# Nanobody substitutions against the serine-protein kinase RsbW

Target, RsbW from Aneurinibacillus: MNHTDVRKYTITKKLDICQVLDITGEVARSAGFTSKESLLLCLAAEEACTNAYEYITQNGQENFHMYWMIFPDRLVMEVTEPGDCFSITLRQETNDQSRGRGIQLILNIMDEVRLNFTKSSLSVVMEKRKVGIPI

Starting nanobody, numbered sequentially: EVQLVESGGGLVQPGGSLRLSCAASGFTFSSYDMSWVRQAPGKGLEWVSYIGSDGGTTNYADSVKGRFTISRDNSKNTLYLQMNSLRAEDTASYYCARIGKYGFRLSVWGQGTLVTVSS

A model of the two together, with the target as the first chain:
Amino acid sequence: MNHTDVRKYTITKKLDICQVLDITGEVARSAGFTSKESLLLCLAAEEACTNAYEYITQNGQENFHMYWMIFPDRLVMEVTEPGDCFSITLRQETNDQSRGRGIQLILNIMDEVRLNFTKSSLSVVMEKRKVGIPI
Amino acid sequence: EVQLVESGGGLVQPGGSLRLSCAASGFTFSSYDMSWVRQAPGKGLEWVSYIGSDGGTTNYADSVKGRFTISRDNSKNTLYLQMNSLRAEDTASYYCARIGKYGFRLSVWGQGTLVTVSS
């Protein structure tokens, strides 16, 4: 399929992550990924959305957005969450538990991860290339 | 007080190399994943590289892959960025950053060190 679709979904409640999984599975199948690849993509999307959801609920933000972009040779997923990326709260930060497991999962599944930081937002851009499709 | 202090920036010719250092204090450095980010003049922030708390997992932006190497020495509370084959587009302020509680979100930033790649 040569169509470049952009799909957006807004997550406000934890249950909305279930819809993210449904959309990701539908998008991955439509893009031609295998059932196994589609499951892994759903897992990466869930991890990214869970991280963003935990942030917004503990920091007084209303929602965040998930995007899917289908290209002929790849799927791009983007989680855009609000909030100041440059402020710190030292006491809260020292109580953080390890974060490497969720990040490692995303990095193991996705072929590329790009991060965009601003004073008001963070975007996590995740890319998965289709196996065996000429570039 | 949590502090990250970058050093090692400067003026370098295209094709040259620099090694950036970041001295960490005020927290248990070995417990945190770390990143380098950069900001070119008049542009937004660009993520450059990630390293896991034990040094075992690394990741790079495509624009620097193969030319830059992130590393850390947890015994010295220091993060490094080895930059080789530098190009004019690498000109930026480089910031050491601590990854916080929520995924890739950064929680602490350094003041930055300027790298200028120019003939």

All structures and binding outcomes here are computed by a model rather than measured.

## Phe104Leu and Leu106Ala

In the binder's CDR3, Phe104 rests among target Ile103, Ile106, Leu107, Val113, Leu115 and Val124, while Leu106 meets target Phe117. What if they become leucine and alanine?

Prediction: Affinity decreases, and the mutant has no reliable pose. Smaller side chains probably underfill this hydrophobic surface.

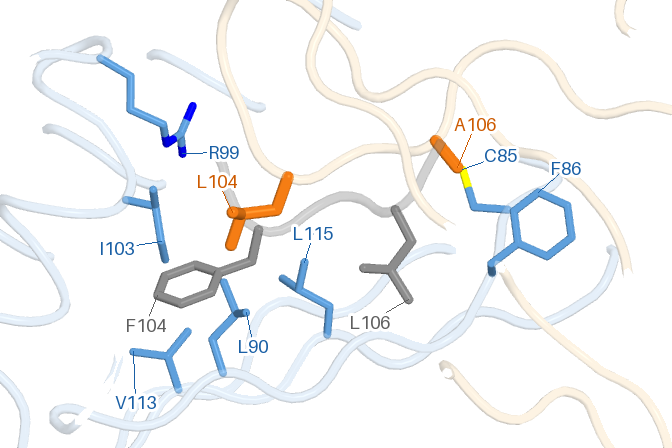
Phe104Leu and Leu106Ala near target Ile103 and Leu115, with old side chains gray, new ones orange and target residues blue. Only one of the repeated predictions is pictured each time, with dashes for its possible hydrogen bonds; only those that persist from model to model count as bonds in the text.

## Tyr32Asn and Arg105Ala

CDR1 Tyr32 grazes target Glu93 and Thr94. CDR3 Arg105 salt-bridges target Glu81, hydrogen-bonds to Pro82's backbone and lies against Tyr55 and Leu122. How do asparagine and alanine compare?

Prediction: Affinity decreases, leaving the placement uncertain. Losing arginine's charge and reach is the likelier cause.

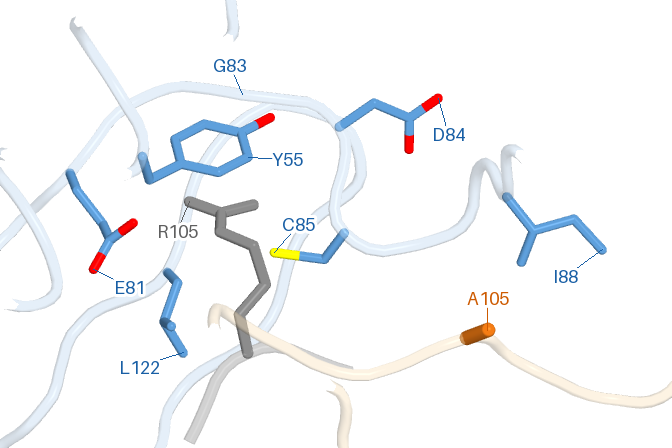
Arg105Ala, overlaid on the parent's pose, near target Tyr55 and Glu81.

## Tyr102Gln and Leu106Trp

CDR3 Tyr102 lies along target Glu54, Tyr55 and Gln58, and Leu106 touches target Phe117. What do glutamine and tryptophan do here?

Prediction: This pair decreases affinity and yields no dependable complex. The lost ring or the added bulk could be responsible.

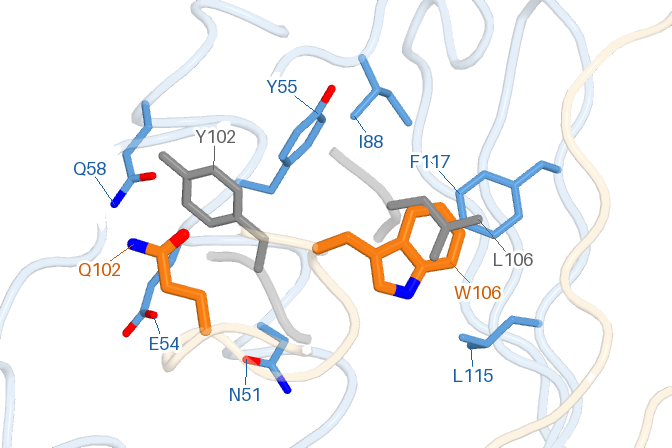
Tyr102Gln and Leu106Trp near target Tyr55 and Phe117.

## Arg98Gly and Tyr102Asp

CDR3 Arg98 forms a salt bridge with target Glu93, and Tyr102 sits beside target Glu54. What follows with glycine and aspartate?

Prediction: Affinity decreases, with no trustworthy pose. Making the loop more negative may be costly near these glutamates.

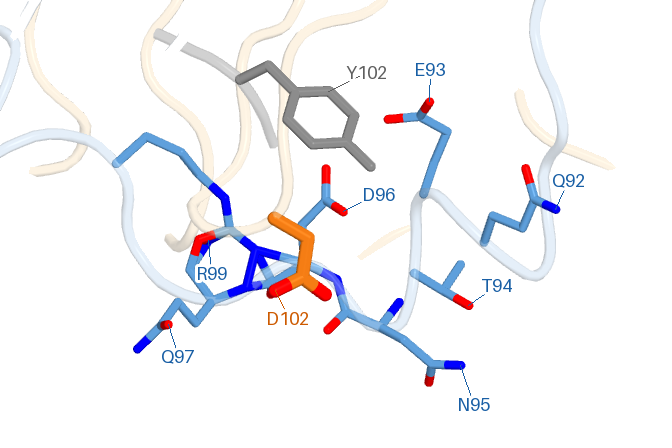
Tyr102Asp, overlaid on the parent's pose, with target Glu93, Asp96 and Arg99.

## Thr57Ile and Leu106Met

CDR2 Thr57 hydrogen-bonds to target Gln104, while Leu106 leans on target Phe117. How do isoleucine and methionine fare?

Prediction: Affinity increases greatly, and this mutant becomes the parent. Ile57 gives up the hydrogen bond but reaches target Leu107, and Met106 keeps the Phe117 contact. Binder Asn59 and Arg105 gain hydrogen bonds to the backbones of target Val113 and Asp84, respectively. Better hydrophobic fit is plausible, though neither substitution is isolated.

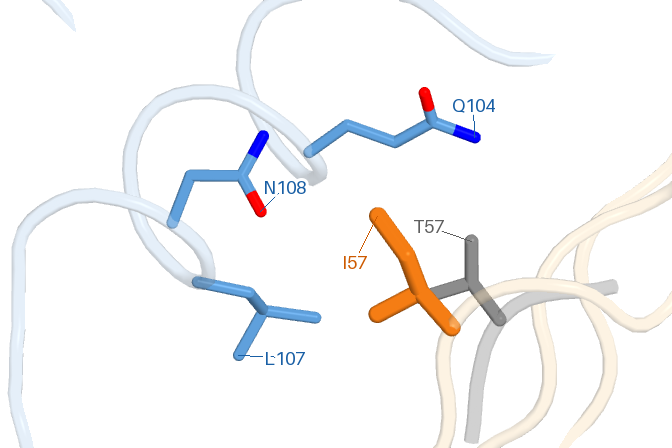
Thr57Ile beside target Gln104, Leu107 and Asn108.

## Tyr50Phe and Tyr102Phe

CDR2 Tyr50 covers target Ile103 and Leu107, and Tyr102 now hydrogen-bonds to target Gln58. What happens when both lose their hydroxyls?

Prediction: Affinity decreases. The rings keep their neighbors, but the Gln58 bond disappears, as does binder Asn59's bond to target Val113, which may explain the decline.

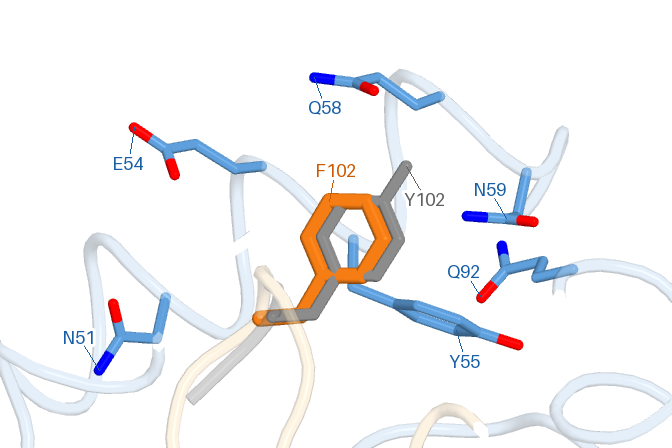
Tyr102Phe near target Glu54, Tyr55 and Gln58.

## Tyr32Ser, Asp33Trp and Met106Leu

In CDR1, Tyr32 hydrogen-bonds to target Asp96's backbone and Asp33 pairs with target Arg99, while CDR3 Met106 touches target Phe117. What do serine, tryptophan and leucine bring?

Prediction: Affinity decreases, and the pose moves. Trp33 reaches target Ile103 and Leu107, Ser32 has no stable partner, and Leu106 meets target Phe86. The new packing apparently cannot offset the lost contacts.

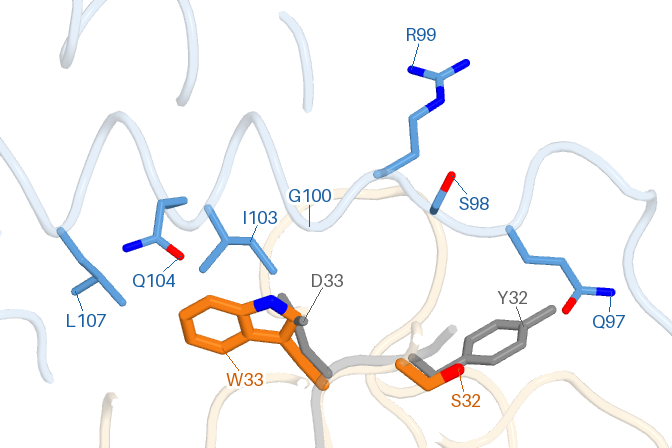
Asp33Trp and Tyr32Ser near target Arg99, Ile103 and Leu107.

## Asp33Ser, Tyr50Leu and Gly52Ser

Asp33 salt-bridges target Arg99, Tyr50 contacts target Ile103 and Leu107, and CDR2 Gly52 has no regular partner. What if they become serine, leucine and serine?

Prediction: Affinity increases, making this the new parent. Leu50 retains target Leu107, while both serines make only glancing contact. The binder repositions, bringing Ile57 against target Asn108 and framework Lys65 into a salt bridge with target Glu112. Less bulk at position 50 may permit this seating.

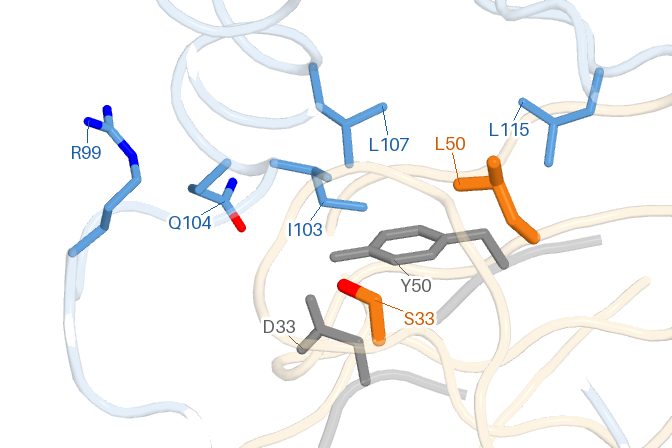
Tyr50Leu and Asp33Ser near target Arg99, Ile103 and Leu107.

## Ser33Ile, Phe104Met and Ser107Ala

Ser33 brushes target Ile103, Phe104 occupies its hydrophobic patch, and CDR3 Ser107 hydrogen-bonds to target Glu93. How do isoleucine, methionine and alanine perform?

Prediction: Affinity decreases. Ile33 meets target Ile103 and Leu107, but Met104 loses target Ile106, Leu107 and Val113, and Ala107 cannot hold Glu93. Methionine probably fills the patch less completely than the ring.

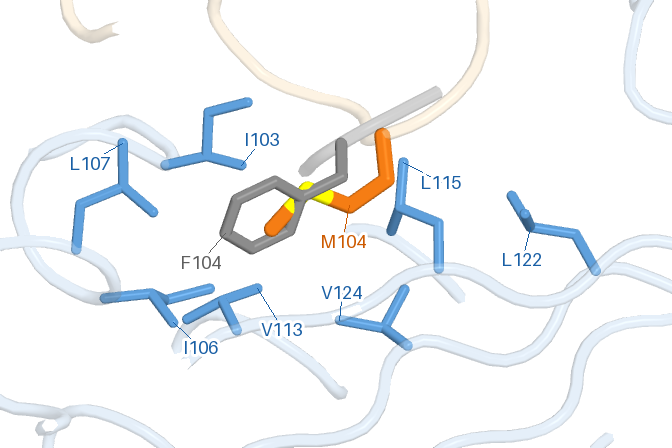
Phe104Met among target Ile103, Leu115 and Val124.

## Leu50Pro and Tyr102Asn

Leu50 rests on target Leu107, and Tyr102 on target Glu54 and Gln58. What is the effect of proline and asparagine?

Prediction: Affinity decreases sharply. Pro50 still touches Leu107 and Asn102 hydrogen-bonds to Glu54, but binder Val37 and Met106 leave target Phe117. Proline may distort the strand supporting CDR2.

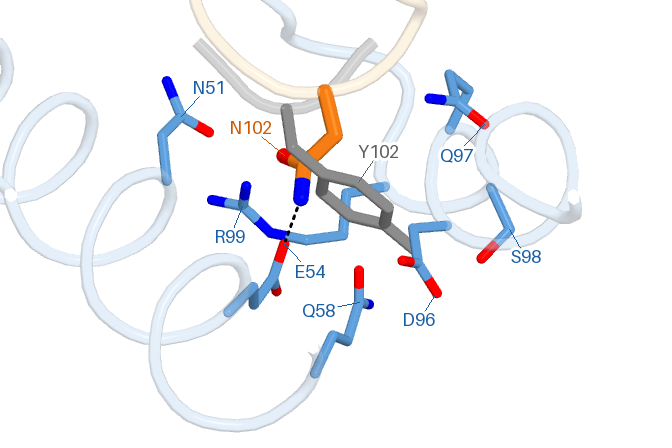
Tyr102Asn near target Asn51, Glu54 and Gln58.

## Ser53Tyr and Arg105Asp

CDR2 Ser53 skims target Gln104, while Arg105 pairs with target Glu81. What comes of tyrosine and aspartate?

Prediction: A large decrease in affinity follows, without a credible pose. Charge reversal beside Glu81 probably replaces attraction with repulsion, though Tyr53 may contribute.

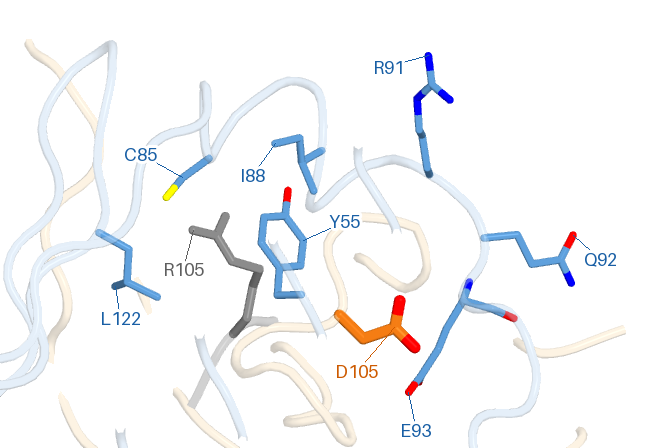
Arg105Asp, overlaid on the parent's pose, with target Tyr55 and Leu122.

## Ser53Arg and Gly100Glu

Ser53 lightly touches target Gln104, and CDR3 Gly100 does the same with target Glu93. How do arginine and glutamate fare?

Prediction: Affinity increases, and both substitutions enter the parent. Arg53 lies against target Gln104, which binder Ser33 now hydrogen-bonds. Binder Lys101 gains a backbone bond with target Ile103, and Tyr102 moves onto target Gly102. These gains may outweigh Glu100's like charge near Glu93, which does not itself explain the improvement.

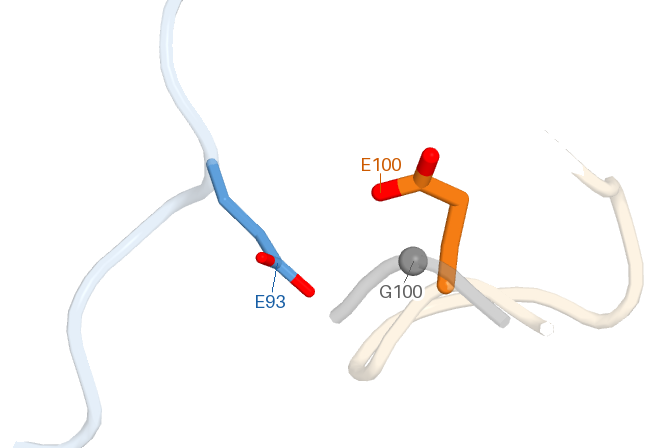
Gly100Glu beside target Glu93.

## Leu50Phe, Ile99Val and Gly103Ala

Leu50 contacts target Leu107. In CDR3, Ile99 presses on target Ile103, and Gly103 grazes target Asn51 and Ile103. What do phenylalanine, valine and alanine change?

Prediction: Affinity decreases substantially. Phe50 switches to target Leu115, Val99 scarcely reaches Ile103, and Ala103 adds no contact. Framework Val37 and Leu45 lose target Phe117, suggesting that the ring disturbs the binder's seating.

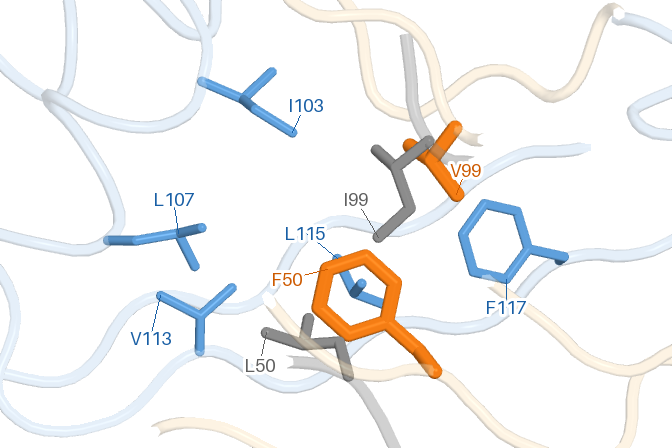
Leu50Phe and Ile99Val near target Ile103, Leu107 and Leu115.

## Tyr32Leu, Glu100Arg and Tyr102Arg

Tyr32 now lacks a steady partner, and Glu100 sits near target Glu93. Tyr102 contacts target Asn95, Arg99 and Gly102 and hydrogen-bonds to Asp96's backbone. What if leucine and two arginines replace them?

Prediction: Affinity decreases. Arg102 salt-bridges target Glu47, Arg100 only brushes target Ile103, and Leu32 remains unengaged. The salt bridge seemingly cannot replace tyrosine's hold on the target loop.

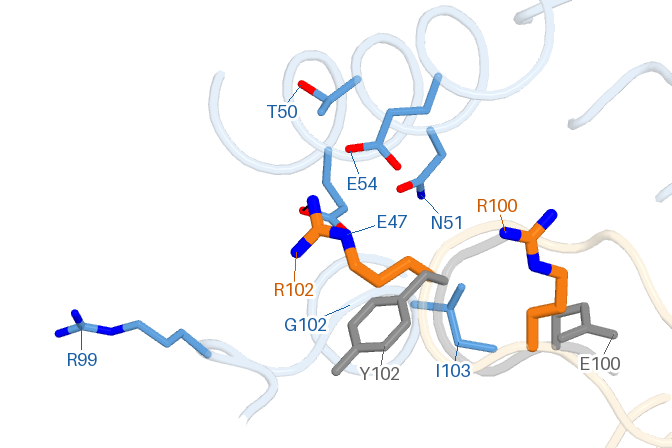
Tyr102Arg and Glu100Arg near target Glu47, Arg99 and Ile103.

## Ser33Gly and Phe104Tyr

Ser33 hydrogen-bonds to target Gln104, and Phe104 nestles among target residues including Leu107 and Leu115. How do glycine and tyrosine compare?

Prediction: Affinity decreases steeply. Gly33 loses the hydrogen bond. Tyr104 bonds to target Glu81 and Ala48's backbone but leaves Ile106, Leu107, Val113 and Leu115. Its hydroxyl may draw the ring away from the hydrophobic patch.

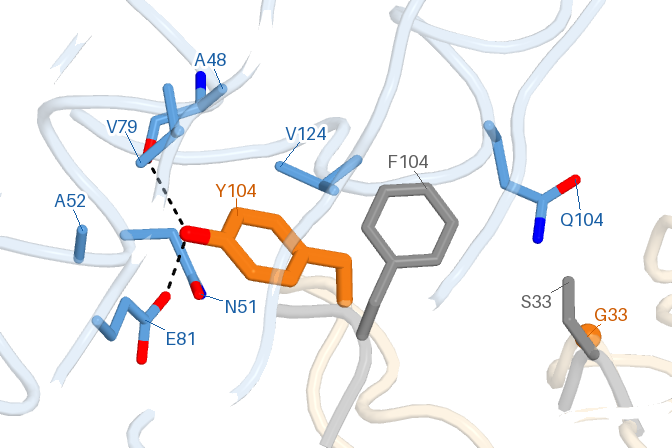
Phe104Tyr and Ser33Gly with target Ala48, Glu81 and Gln104.

## Leu50Tyr and Lys101Leu

Leu50 touches target Leu107, while CDR3 Lys101 uses its backbone to bond with target Glu93 and Ile103. What happens with tyrosine and leucine?

Prediction: There is a large decrease in affinity as the binder shifts. Tyr50 regains target Ile103, and Leu101 keeps the Glu93 bond but loses the Ile103 bond. Framework Val37 and Leu45 lose target Phe117, as in the Leu50Phe mutant, suggesting that a ring no longer fits here.

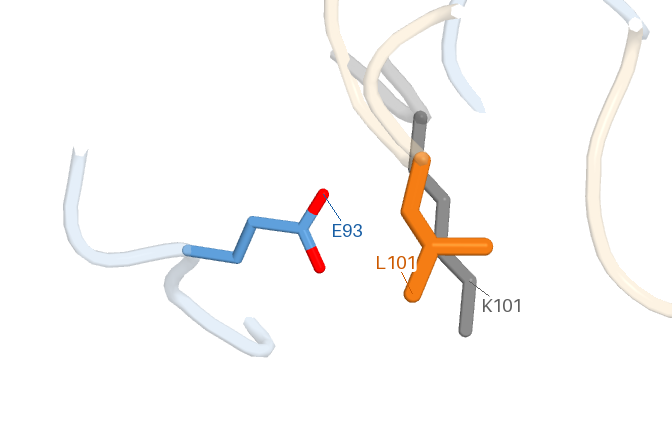
Lys101Leu beside target Glu93.

## What the target wants from a binder

The best design carries Asp33Ser, Tyr50Leu, Gly52Ser, Ser53Arg, Thr57Ile, Gly100Glu and Leu106Met. Its predicted affinity is far above the start's, and its interface is confidently modelled.

Final sequence: EVQLVESGGGLVQPGGSLRLSCAASGFTFSSYSMSWVRQAPGKGLEWVSLISRDGGITNYADSVKGRFTISRDNSKNTLYLQMNSLRAEDTASYYCARIEKYGFRMSVWGQGTLVTVSS

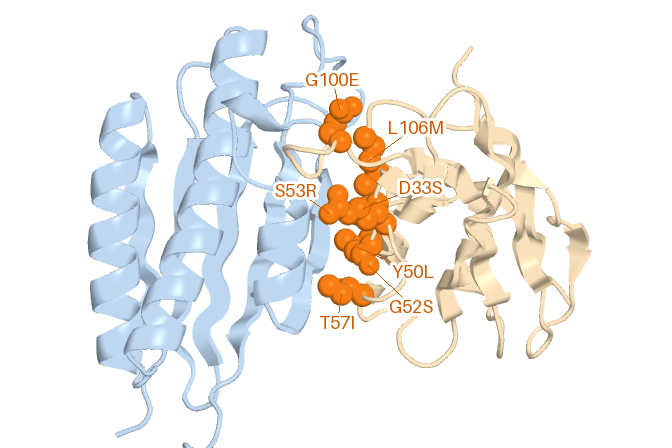
The final complex, with the target pale blue, the binder pale orange and side chains differing from the start as orange spheres.

The predictions favor three CDR3 anchors: Phe104 on the hydrophobic patch around target Leu107 and Leu115, positively charged Arg105 against target Glu81, and Tyr102, with ring and hydroxyl, along the target loop from Asn95 to Gly102. Every mutant replacing one has lower predicted affinity, although each also carries other substitutions.

Around these, the predictions favor aliphatic Leu50 and Ile57 on target Leu107, small, polar Ser33 and long Arg53 at target Gln104, and Met106 with framework Val37 and Leu45 on target Phe117. They disfavor shrinking position 104 or giving it a hydroxyl, removing or reversing the charge at 105, and placing proline or a ring at 50 once the binder has settled around leucine.